# Side-chain replacements in a nanobody against acylphosphatase

Target, acylphosphatase: MKSCVHVIITGRVQGVWFRASTKQKAKQLKLDGWVRNNPDGNVEAVFEGDESLIKEMLKWCHSGPPLAKVTNVEVNYEEPSNGFDGFFIK

Starting nanobody, numbered sequentially like the target: QVQLVESGGGLVQAGGSLRLSCAASGRTSRLLGMGWFRQAPGKEREFVAAIDLVIGSTYYADSVKGRFTISRDNAKNTVYLQMNSLKPEDTAVYYCAAAINLRSLTGPEDYDYWGQGTQVTVSS

Here is the predicted structure of the unmutated complex.
């Protein structure tokens, strides 16, 4: 079943290769969407794809790449857009 | 589209134990957290315990730490509250709650679905 989640990742999450690592993990899980750094210091992402693989992606987001210190992961389900073709860094 | 059914409440003497169960049904694959709240007459609903269904972390109100344990059975979409060393002040209606959006797990505003509640009465 297809789902879409909007995620805000808080902590020491910028300047630690978070976006590149997120893209790599999302592609491994065959998820579409995007990831970006926000001006407030958070990382923001959208993941769209299979619900079970989104759960695996969310688990990964709690850790992130080795240099990251994730303190919070906010998650909101959204209606699937079906408009993504791949996973991109914004 | 998630239904929560609590069971296991009842009357117990002080110092006794009860185990509450909360069975989730419907579209449970999106659940990110589950928890227990309680409400005594004339009081606000208060946080008891919660579990993050993604990473398995658990959280407890200070008043129940060391006495209550939340756990889960992923195969059955069921969460349990083991309540030991019960006191008369634990008397309340206990509500199960579930979240499909995750910000924190300790406030009632963080939860999207609620059960009907089950009465726990602890006699002295």
């Amino acid at each position: 079943m297809k789902s879409c989640v909007h995620v805000i990742i808080t902590g020491r999450v910028q300047g630690v290769w978070f976006r590149a690592s997120t893209k790599q993990k999302a592609k491994q899980l065959k998820l579409d969407g995007w990831v970006r750094n926000n001006p407030d210091g958070n990382v923001e992402a959208v993941f769209e794809g299979d619900e079970s693989l989104i759960k695996e992606m969310l688990k990964w987001c709690h850790s992130g790449p080795p240099l990251a210190k994730v303190t919070n992961v906010e998650v909101n389900y959204e209606e699937p857009s079906n408009g993504f073709d791949g996973f991109f860094i914004k | 589209q998630v239904q929560l059914v609590e069971s296991g409440g009842g009357l117990v003497q002080a110092g006794g134990s009860l185990r509450l169960s909360c069975a989730a049904s419907g579209r449970t694959s999106r659940l990110l957290g589950m928890g227990w709240f309680r409400q005594a007459p004339g009081k606000e609903r208060e946080f008891v315990a919660a579990i993050d269904l993604v990473i398995g972390s658990t959280y407890y109100a200070d008043s129940v730490k060391g006495r209550f344990t939340i756990s889960r059975d992923n195969a059955k979409n069921t969460v349990y509250l083991q309540m030991n060393s019960l006191k008369p002040e634990d008397t309340a209606v206990y509500y199960c709650a579930a979240a499909i959006n995750l910000r924190s797990l300790t406030g009632p505003e963080d939860y999207d679905y609620w059960g009907q509640g089950t009465q726990v009465t602890v006699s002295s």

All structures and binding effects described here come from computation rather than experiment.

## p.Arg27Thr and p.Arg30Tyr

The first candidate alters two CDR1 arginines in the starting nanobody. Arg27 lies against target Met1 and forms a salt bridge with target Glu51, while Arg30 rests on target Tyr77. Predicted affinity falls sharply, and no reliable binding mode emerges. Removing two long, positive side chains near an acidic residue may be responsible, but their effects cannot be separated. The starting nanobody remains the parent, meaning the best design so far.

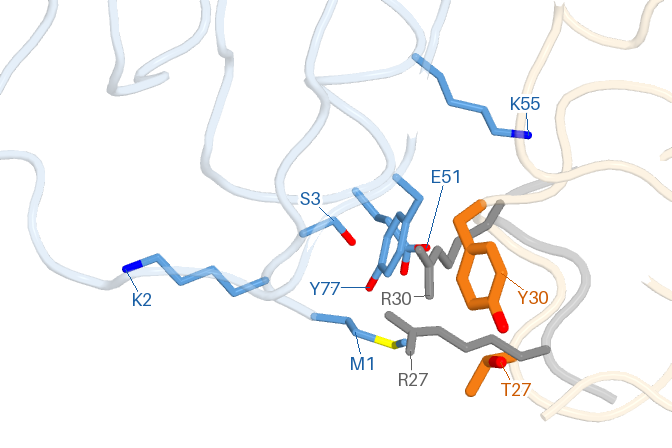
Binder replacements p.Arg27Thr and p.Arg30Tyr near target Met1, Glu51 and Tyr77, with old side chains gray, new ones orange and target residues blue. Here and below, any dashes link polar atoms that lie close in one sampled model; a bond that most other predictions lack is treated as absent in the text.

## p.Ile100Asp, p.Asn101Gln and p.Gly107Ile

In CDR3, Ile100 grazes target Val75 and Tyr77, Asn101 lies against target Asn76 and hydrogen-bonds to the Tyr77 backbone, and Gly107 has no stable contact. The combination is predicted to be very damaging and is dropped. The complex is too uncertain to assign contacts. One possibility is that a bulky residue in place of flexible Gly107 distorts the loop.

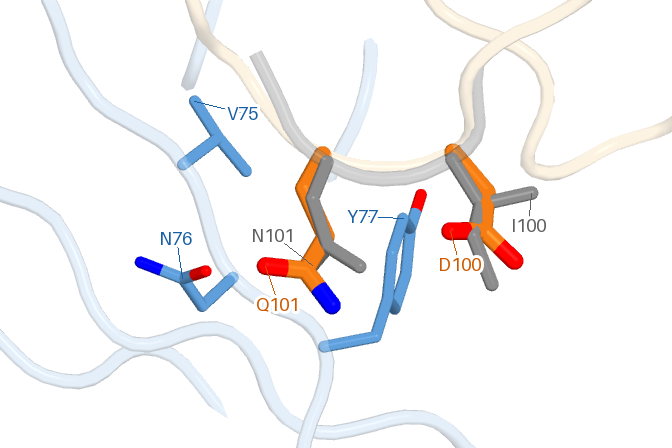
Binder p.Ile100Asp and p.Asn101Gln, overlaid on the parent's pose, near target Val75, Asn76 and Tyr77.

## p.Ile55Thr

Binder Ile55, in CDR2, sits against His62 on a target helix. With threonine here, the nanobody is predicted to bind much worse, so isoleucine stays. The model no longer settles on an arrangement for the complex. Threonine keeps the branching of isoleucine but is smaller and polar, suggesting that this site needs more nonpolar surface.

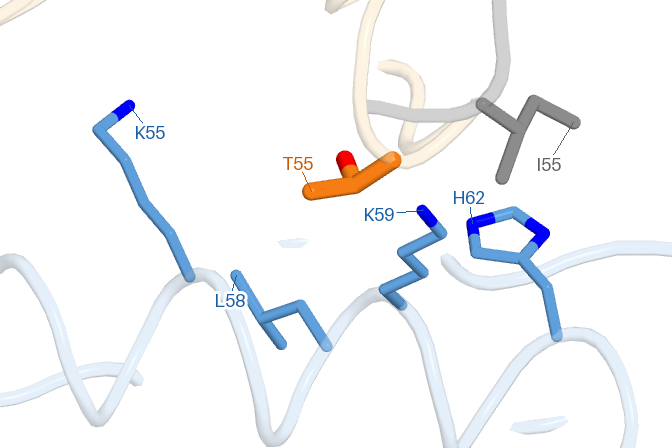
Binder p.Ile55Thr beside target Lys59 and His62.

## p.Ser29Trp, p.Leu32Phe and p.Asn101Leu

Binder Ser29 hydrogen-bonds to target Glu51 and makes a backbone hydrogen bond with Lys55. Binder Leu32 fits against target Lys55, Val75 and Tyr77, and Asn101 engages Asn76 and Tyr77. Predicted affinity is far lower, and the parent is retained. No dependable interface is obtained. Two enlarged side chains may crowd CDR1, and leucine lacks the hydrogen-bonding amide of Asn101.

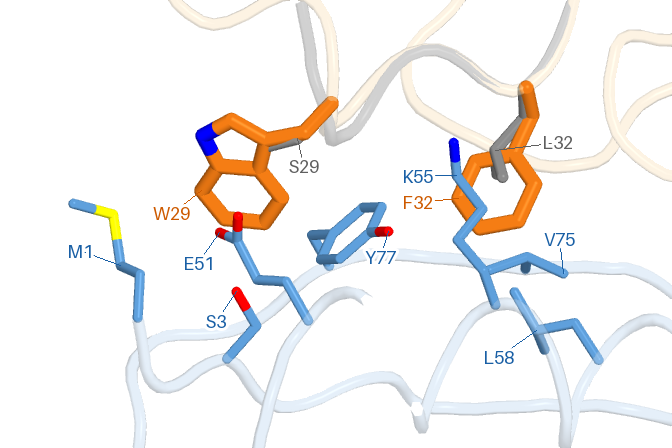
Binder p.Ser29Trp and p.Leu32Phe, overlaid on the parent's pose, near target Glu51, Lys55, Val75 and Tyr77.

## p.Arg27Asn and p.Asn101Asp

This candidate changes the binder arginine paired with target Glu51 and the asparagine bonded to the target Tyr77 backbone. The pair is predicted to be severely harmful and is discarded. Its placement on the target is unresolved. Asparagine cannot form a salt bridge, and aspartate normally cannot donate a hydrogen bond, so either replacement could contribute.

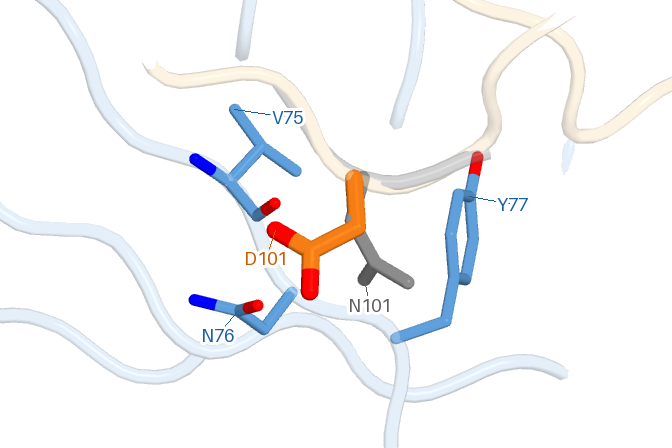
Binder p.Asn101Asp, overlaid on the parent's pose, beside target Asn76 and Tyr77.

## p.Ile100Leu

Binder Ile100 makes only glancing contact with target Val75 and Tyr77. Leucine is predicted to be tolerated, without a gain that would displace the parent. It brushes Tyr77 alone. Elsewhere, binder Leu102 gains packing on target Val75, while Leu31 loses its backbone hydrogen bond to target Lys55 and Leu32 stops packing on that residue. Position 100 is probably too peripheral for its shape to matter much.

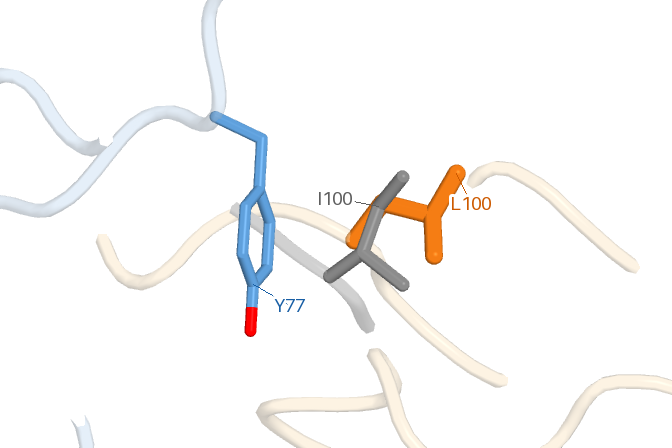
Binder p.Ile100Leu near target Tyr77.

## p.Arg30Lys and p.Leu32His

Binder Arg30 and Leu32 both lean on target Tyr77, and Leu32 also reaches Lys55 and Val75. Predicted affinity falls steeply, leaving the parent in place. No trustworthy complex results. Lysine preserves the charge but lacks arginine's flat guanidinium group, and histidine brings polarity to a largely nonpolar contact. Either might disturb packing around Tyr77.

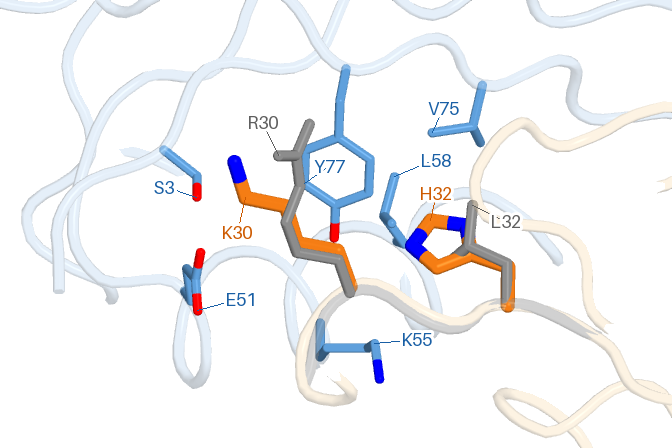
Binder p.Arg30Lys and p.Leu32His, overlaid on the parent's pose, near target Lys55, Val75 and Tyr77.

## p.Asp52Asn and p.Thr106Ser

Asp52 in CDR2 only just reaches target His62, and Thr106 in CDR3 has no lasting contact. Together the replacements are predicted to be advantageous, and this candidate becomes the parent.

Asn52 now hydrogen-bonds to target His62, while Ser106 still makes no steady contact. Binder Val54 gains packing on His62 and Leu102 on target Val75, although the Leu31 backbone bond to target Lys55 disappears. An amide can both donate and accept hydrogen bonds, which may suit the histidine ring. That is a plausible source of the gain, but neither replacement is tested alone.

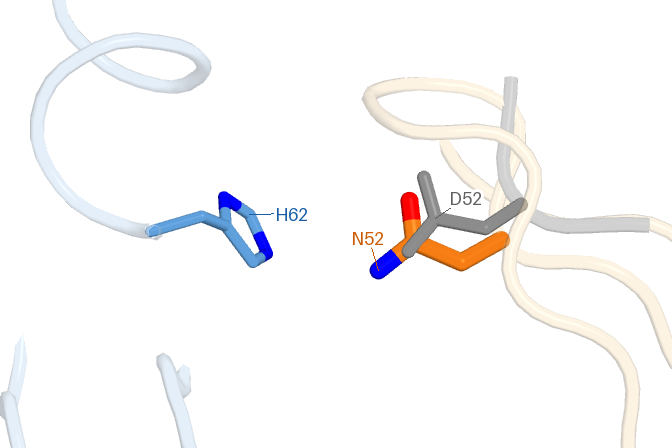
Binder p.Asp52Asn beside target His62.

## p.Ile55Thr, p.Ile100Leu and p.Arg103Lys

In the new parent, Ile55 lies on target His62, Ile100 skims target Tyr77, and Arg103 hydrogen-bonds to target Asn76. The candidate is predicted to bind far worse and is set aside. Its binding mode is indeterminate. Threonine at position 55 was already enough for a large predicted loss, so little can be inferred about Lys103.

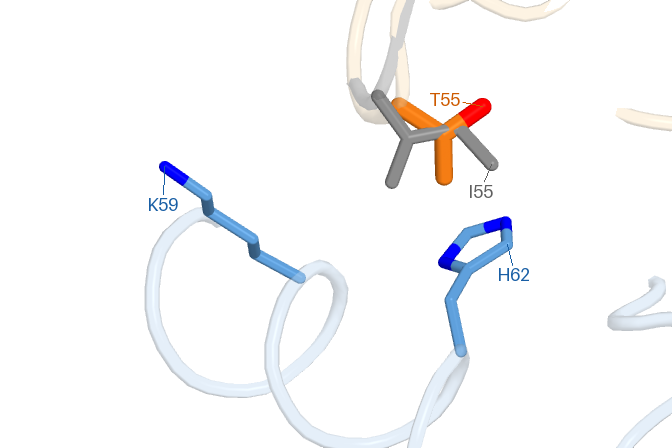
Binder p.Ile55Thr, overlaid on the parent's pose, beside target Lys59 and His62.

## p.Arg27Gly, p.Asn101Met and p.Leu102His

Binder Arg27 now only brushes target Met1, and Asn101 still engages target Asn76 and Tyr77. Binder Leu102 packs on Val75 in a target strand and shares a backbone-to-backbone hydrogen bond with it. Predicted affinity is much lower, so none of the three is kept. The model finds no convincing placement. A polar ring against Val75 could be unfavorable, as could the lost amide at 101 or added flexibility at 27.

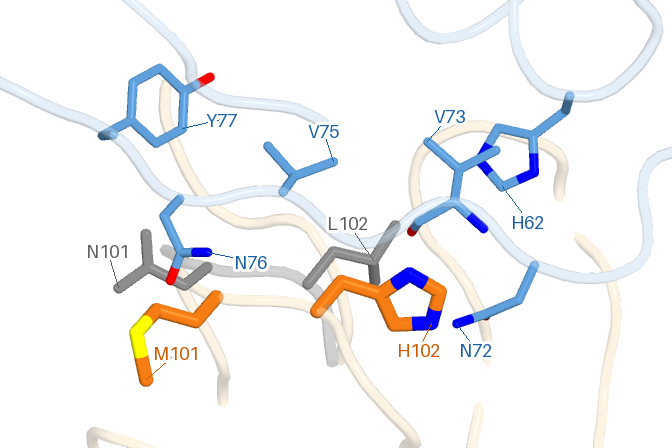
Binder p.Asn101Met and p.Leu102His near target Val75, Asn76 and Tyr77.

## p.Leu31Phe and p.Leu102Ala

Binder Leu31 has marginal contact with target Lys55, whereas Leu102 holds target Val75 through both backbone and side chain. These replacements are predicted to be highly damaging, and the parent stands.

Ala102 keeps the backbone bond but loses the packing. Phe31 makes a backbone hydrogen bond to target Lys55, and Arg103 gains packing on target Glu74. However, target His62 loses both its bond to Asn52 and its packing with Val54. Weaker contact at Val75 and His62 may explain the result, though neither replacement can be singled out.

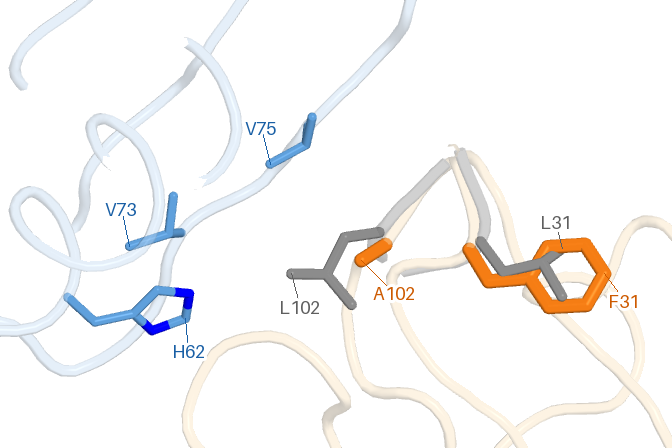
Binder p.Leu31Phe and p.Leu102Ala, with target His62, Val73 and Val75.

## p.Asp110Asn

Asp110 in CDR3 has no persistent target contact. Neutralizing it is predicted to be harmless but of no real benefit, so the parent is unchanged. Asn110 likewise makes no stable contact, which probably explains the indifference.

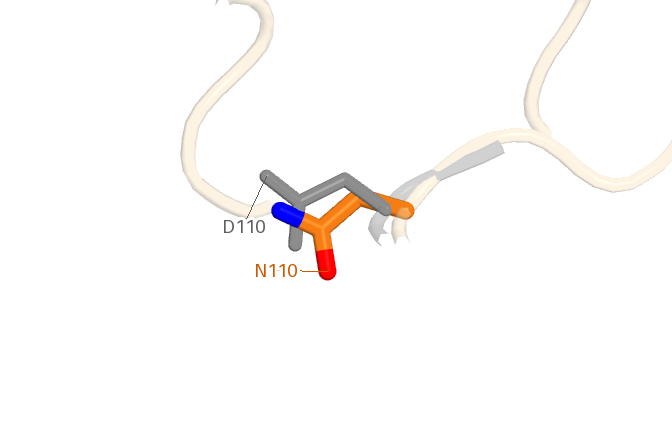
Binder p.Asp110Asn, with no target residue close enough to draw.

## p.Gly56Asp

Binder Gly56 follows Ile55 in CDR2 and has no steady contact with the target. Predicted affinity rises with aspartate, and the candidate becomes the parent. Asp56 forms no stable contact either, and a salt bridge that binder Arg30 made with target Glu51 in the preceding parent is lost. The contacts do not explain the gain; an effect on loop conformation or longer-range electrostatics is conceivable.

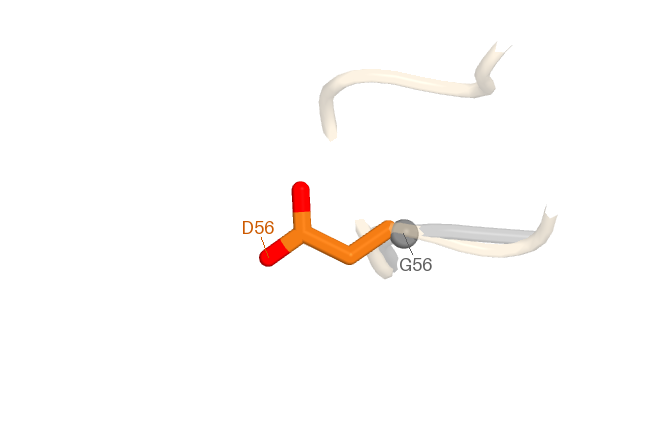
Binder p.Gly56Asp, with no target residue in drawing range.

## p.Ile55Leu

Binder Ile55 now packs against both Lys59 and His62 of the target. Its isomer leucine is predicted to be very harmful and is not adopted. Leu55 retains packing only on His62, and binder Asn52 loses its bond to that histidine. Binder Arg27 regains its salt bridge with target Glu51, evidently without compensating. Taken with the threonine result, this suggests that the site needs isoleucine's shape as well as its hydrophobicity.

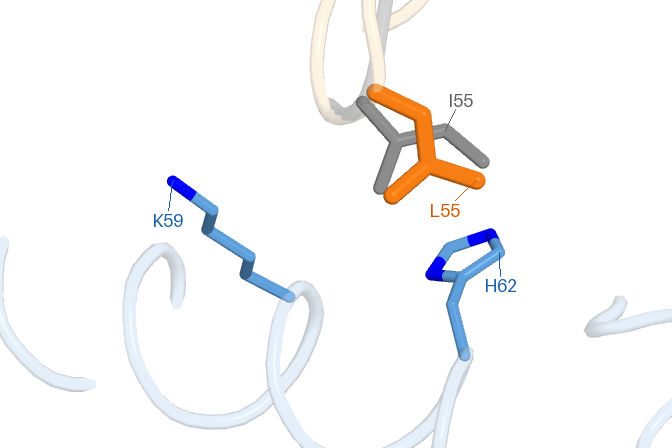
Binder p.Ile55Leu beside target Lys59 and His62.

## p.Ser29Asn

Binder Ser29 hydrogen-bonds to target Glu51 and has a backbone bond with target Lys55. With asparagine, predicted affinity is essentially unchanged, and serine is retained. Asn29 keeps the Lys55 bond but not the one to Glu51. Binder Arg30 trades packing on Glu51 for a hydrogen bond to target Ser3. The serine's bond to Glu51 thus appears dispensable, or is offset by this rearrangement.

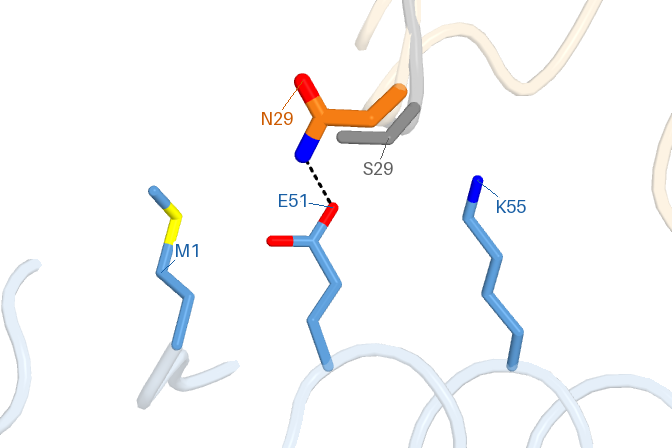
Binder p.Ser29Asn near target Met1, Glu51 and Lys55.

## p.Asn101Gln, p.Ser104Thr and p.Asp112Asn

Of these CDR3 residues, only Asn101 has steady contacts, lying against target Asn76 and bonding to the Tyr77 backbone. The set is predicted to be helpful, and all three replacements enter the parent.

The longer Gln101 loses that bond and merely grazes target Val75 and Asn76. Thr104 and Asn112 have no stable contacts. The interface therefore offers no explanation for the gain, which cannot be credited to one replacement. It does suggest that the Asn101 bond is not essential.

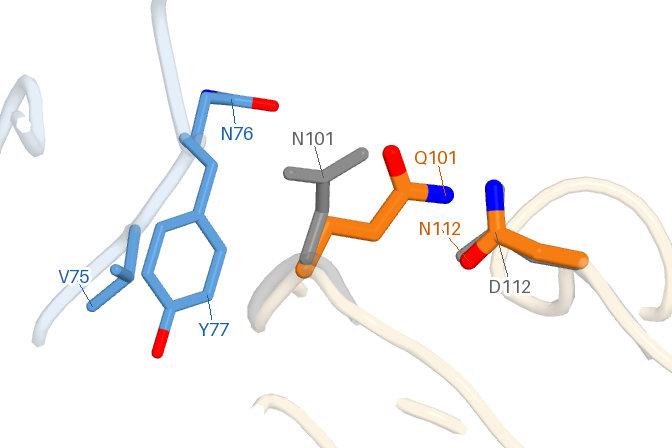
Binder p.Asn101Gln and p.Asp112Asn, with target Val75, Asn76 and Tyr77.

## p.Ile100Asp

Binder Ile100 still lightly contacts target Tyr77. Aspartate is predicted to be tolerated, with little change in affinity, so the parent is kept. Asp100 makes the same slight contact, and binder Arg103 gains packing and a salt bridge with target Glu74. Position 100 again seems permissive. Since this candidate carries both Asp100 and Gln101, p.Gly107Ile becomes the likeliest cause of the second candidate's predicted loss, although the backgrounds differ.

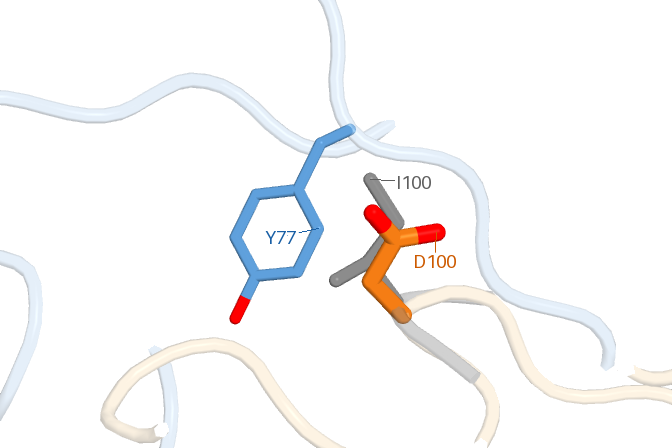
Binder p.Ile100Asp near target Tyr77.

## Final design and what the predictions favor

The best design carries p.Asp52Asn, p.Gly56Asp, p.Asn101Gln, p.Ser104Thr, p.Thr106Ser and p.Asp112Asn. Its predicted affinity is far higher than that of the starting nanobody, and its interface is modelled with confidence.

Final nanobody: QVQLVESGGGLVQAGGSLRLSCAASGRTSRLLGMGWFRQAPGKEREFVAAINLVIDSTYYADSVKGRFTISRDNAKNTVYLQMNSLKPEDTAVYYCAAAIQLRTLSGPEDYNYWGQGTQVTVSS

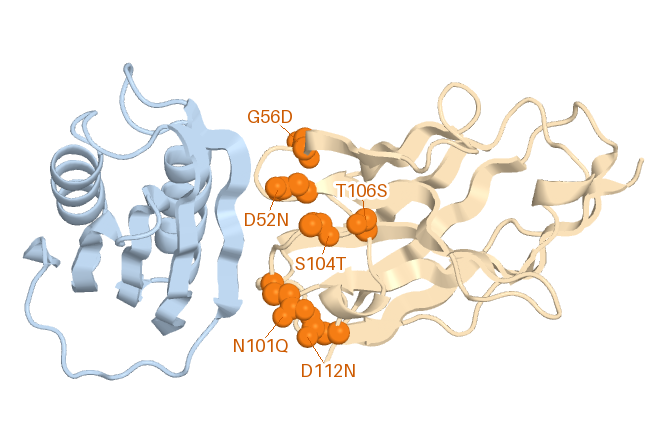
The final complex, with the target pale blue, the binder pale orange and side chains that differ from the start as orange spheres.

On the target's helical surface, the predictions favor aliphatic packing with a neutral hydrogen-bonding partner alongside. Binder Val54 covers target Leu58, Lys59 and His62, Ile55 fits against Lys59 and His62, and Asn52 bonds to His62. Position 55 has the clearest requirement, since both threonine and leucine sharply lower predicted affinity on their own.

Along the target strand, the predictions favor leucines at binder positions 32 and 102 against Val75, with Leu102 also pairing with its backbone. Binder Arg30 and Leu32 rest on target Tyr77, and Arg103 bonds to target Asn76. Aromatic, polar or smaller substitutes for those leucines all appear in poorly predicted candidates, though only alongside other replacements.

At binder position 29, a small polar residue that preserves the backbone bond to target Lys55 appears sufficient. Positions 100 and 110 accept the replacements tried singly, while bulk at 29 or 107 and loss of Arg27 warrant caution. Extra salt bridges bring no consistent predicted benefit, and the predictions favor preserving the close fit around target His62 and Val75.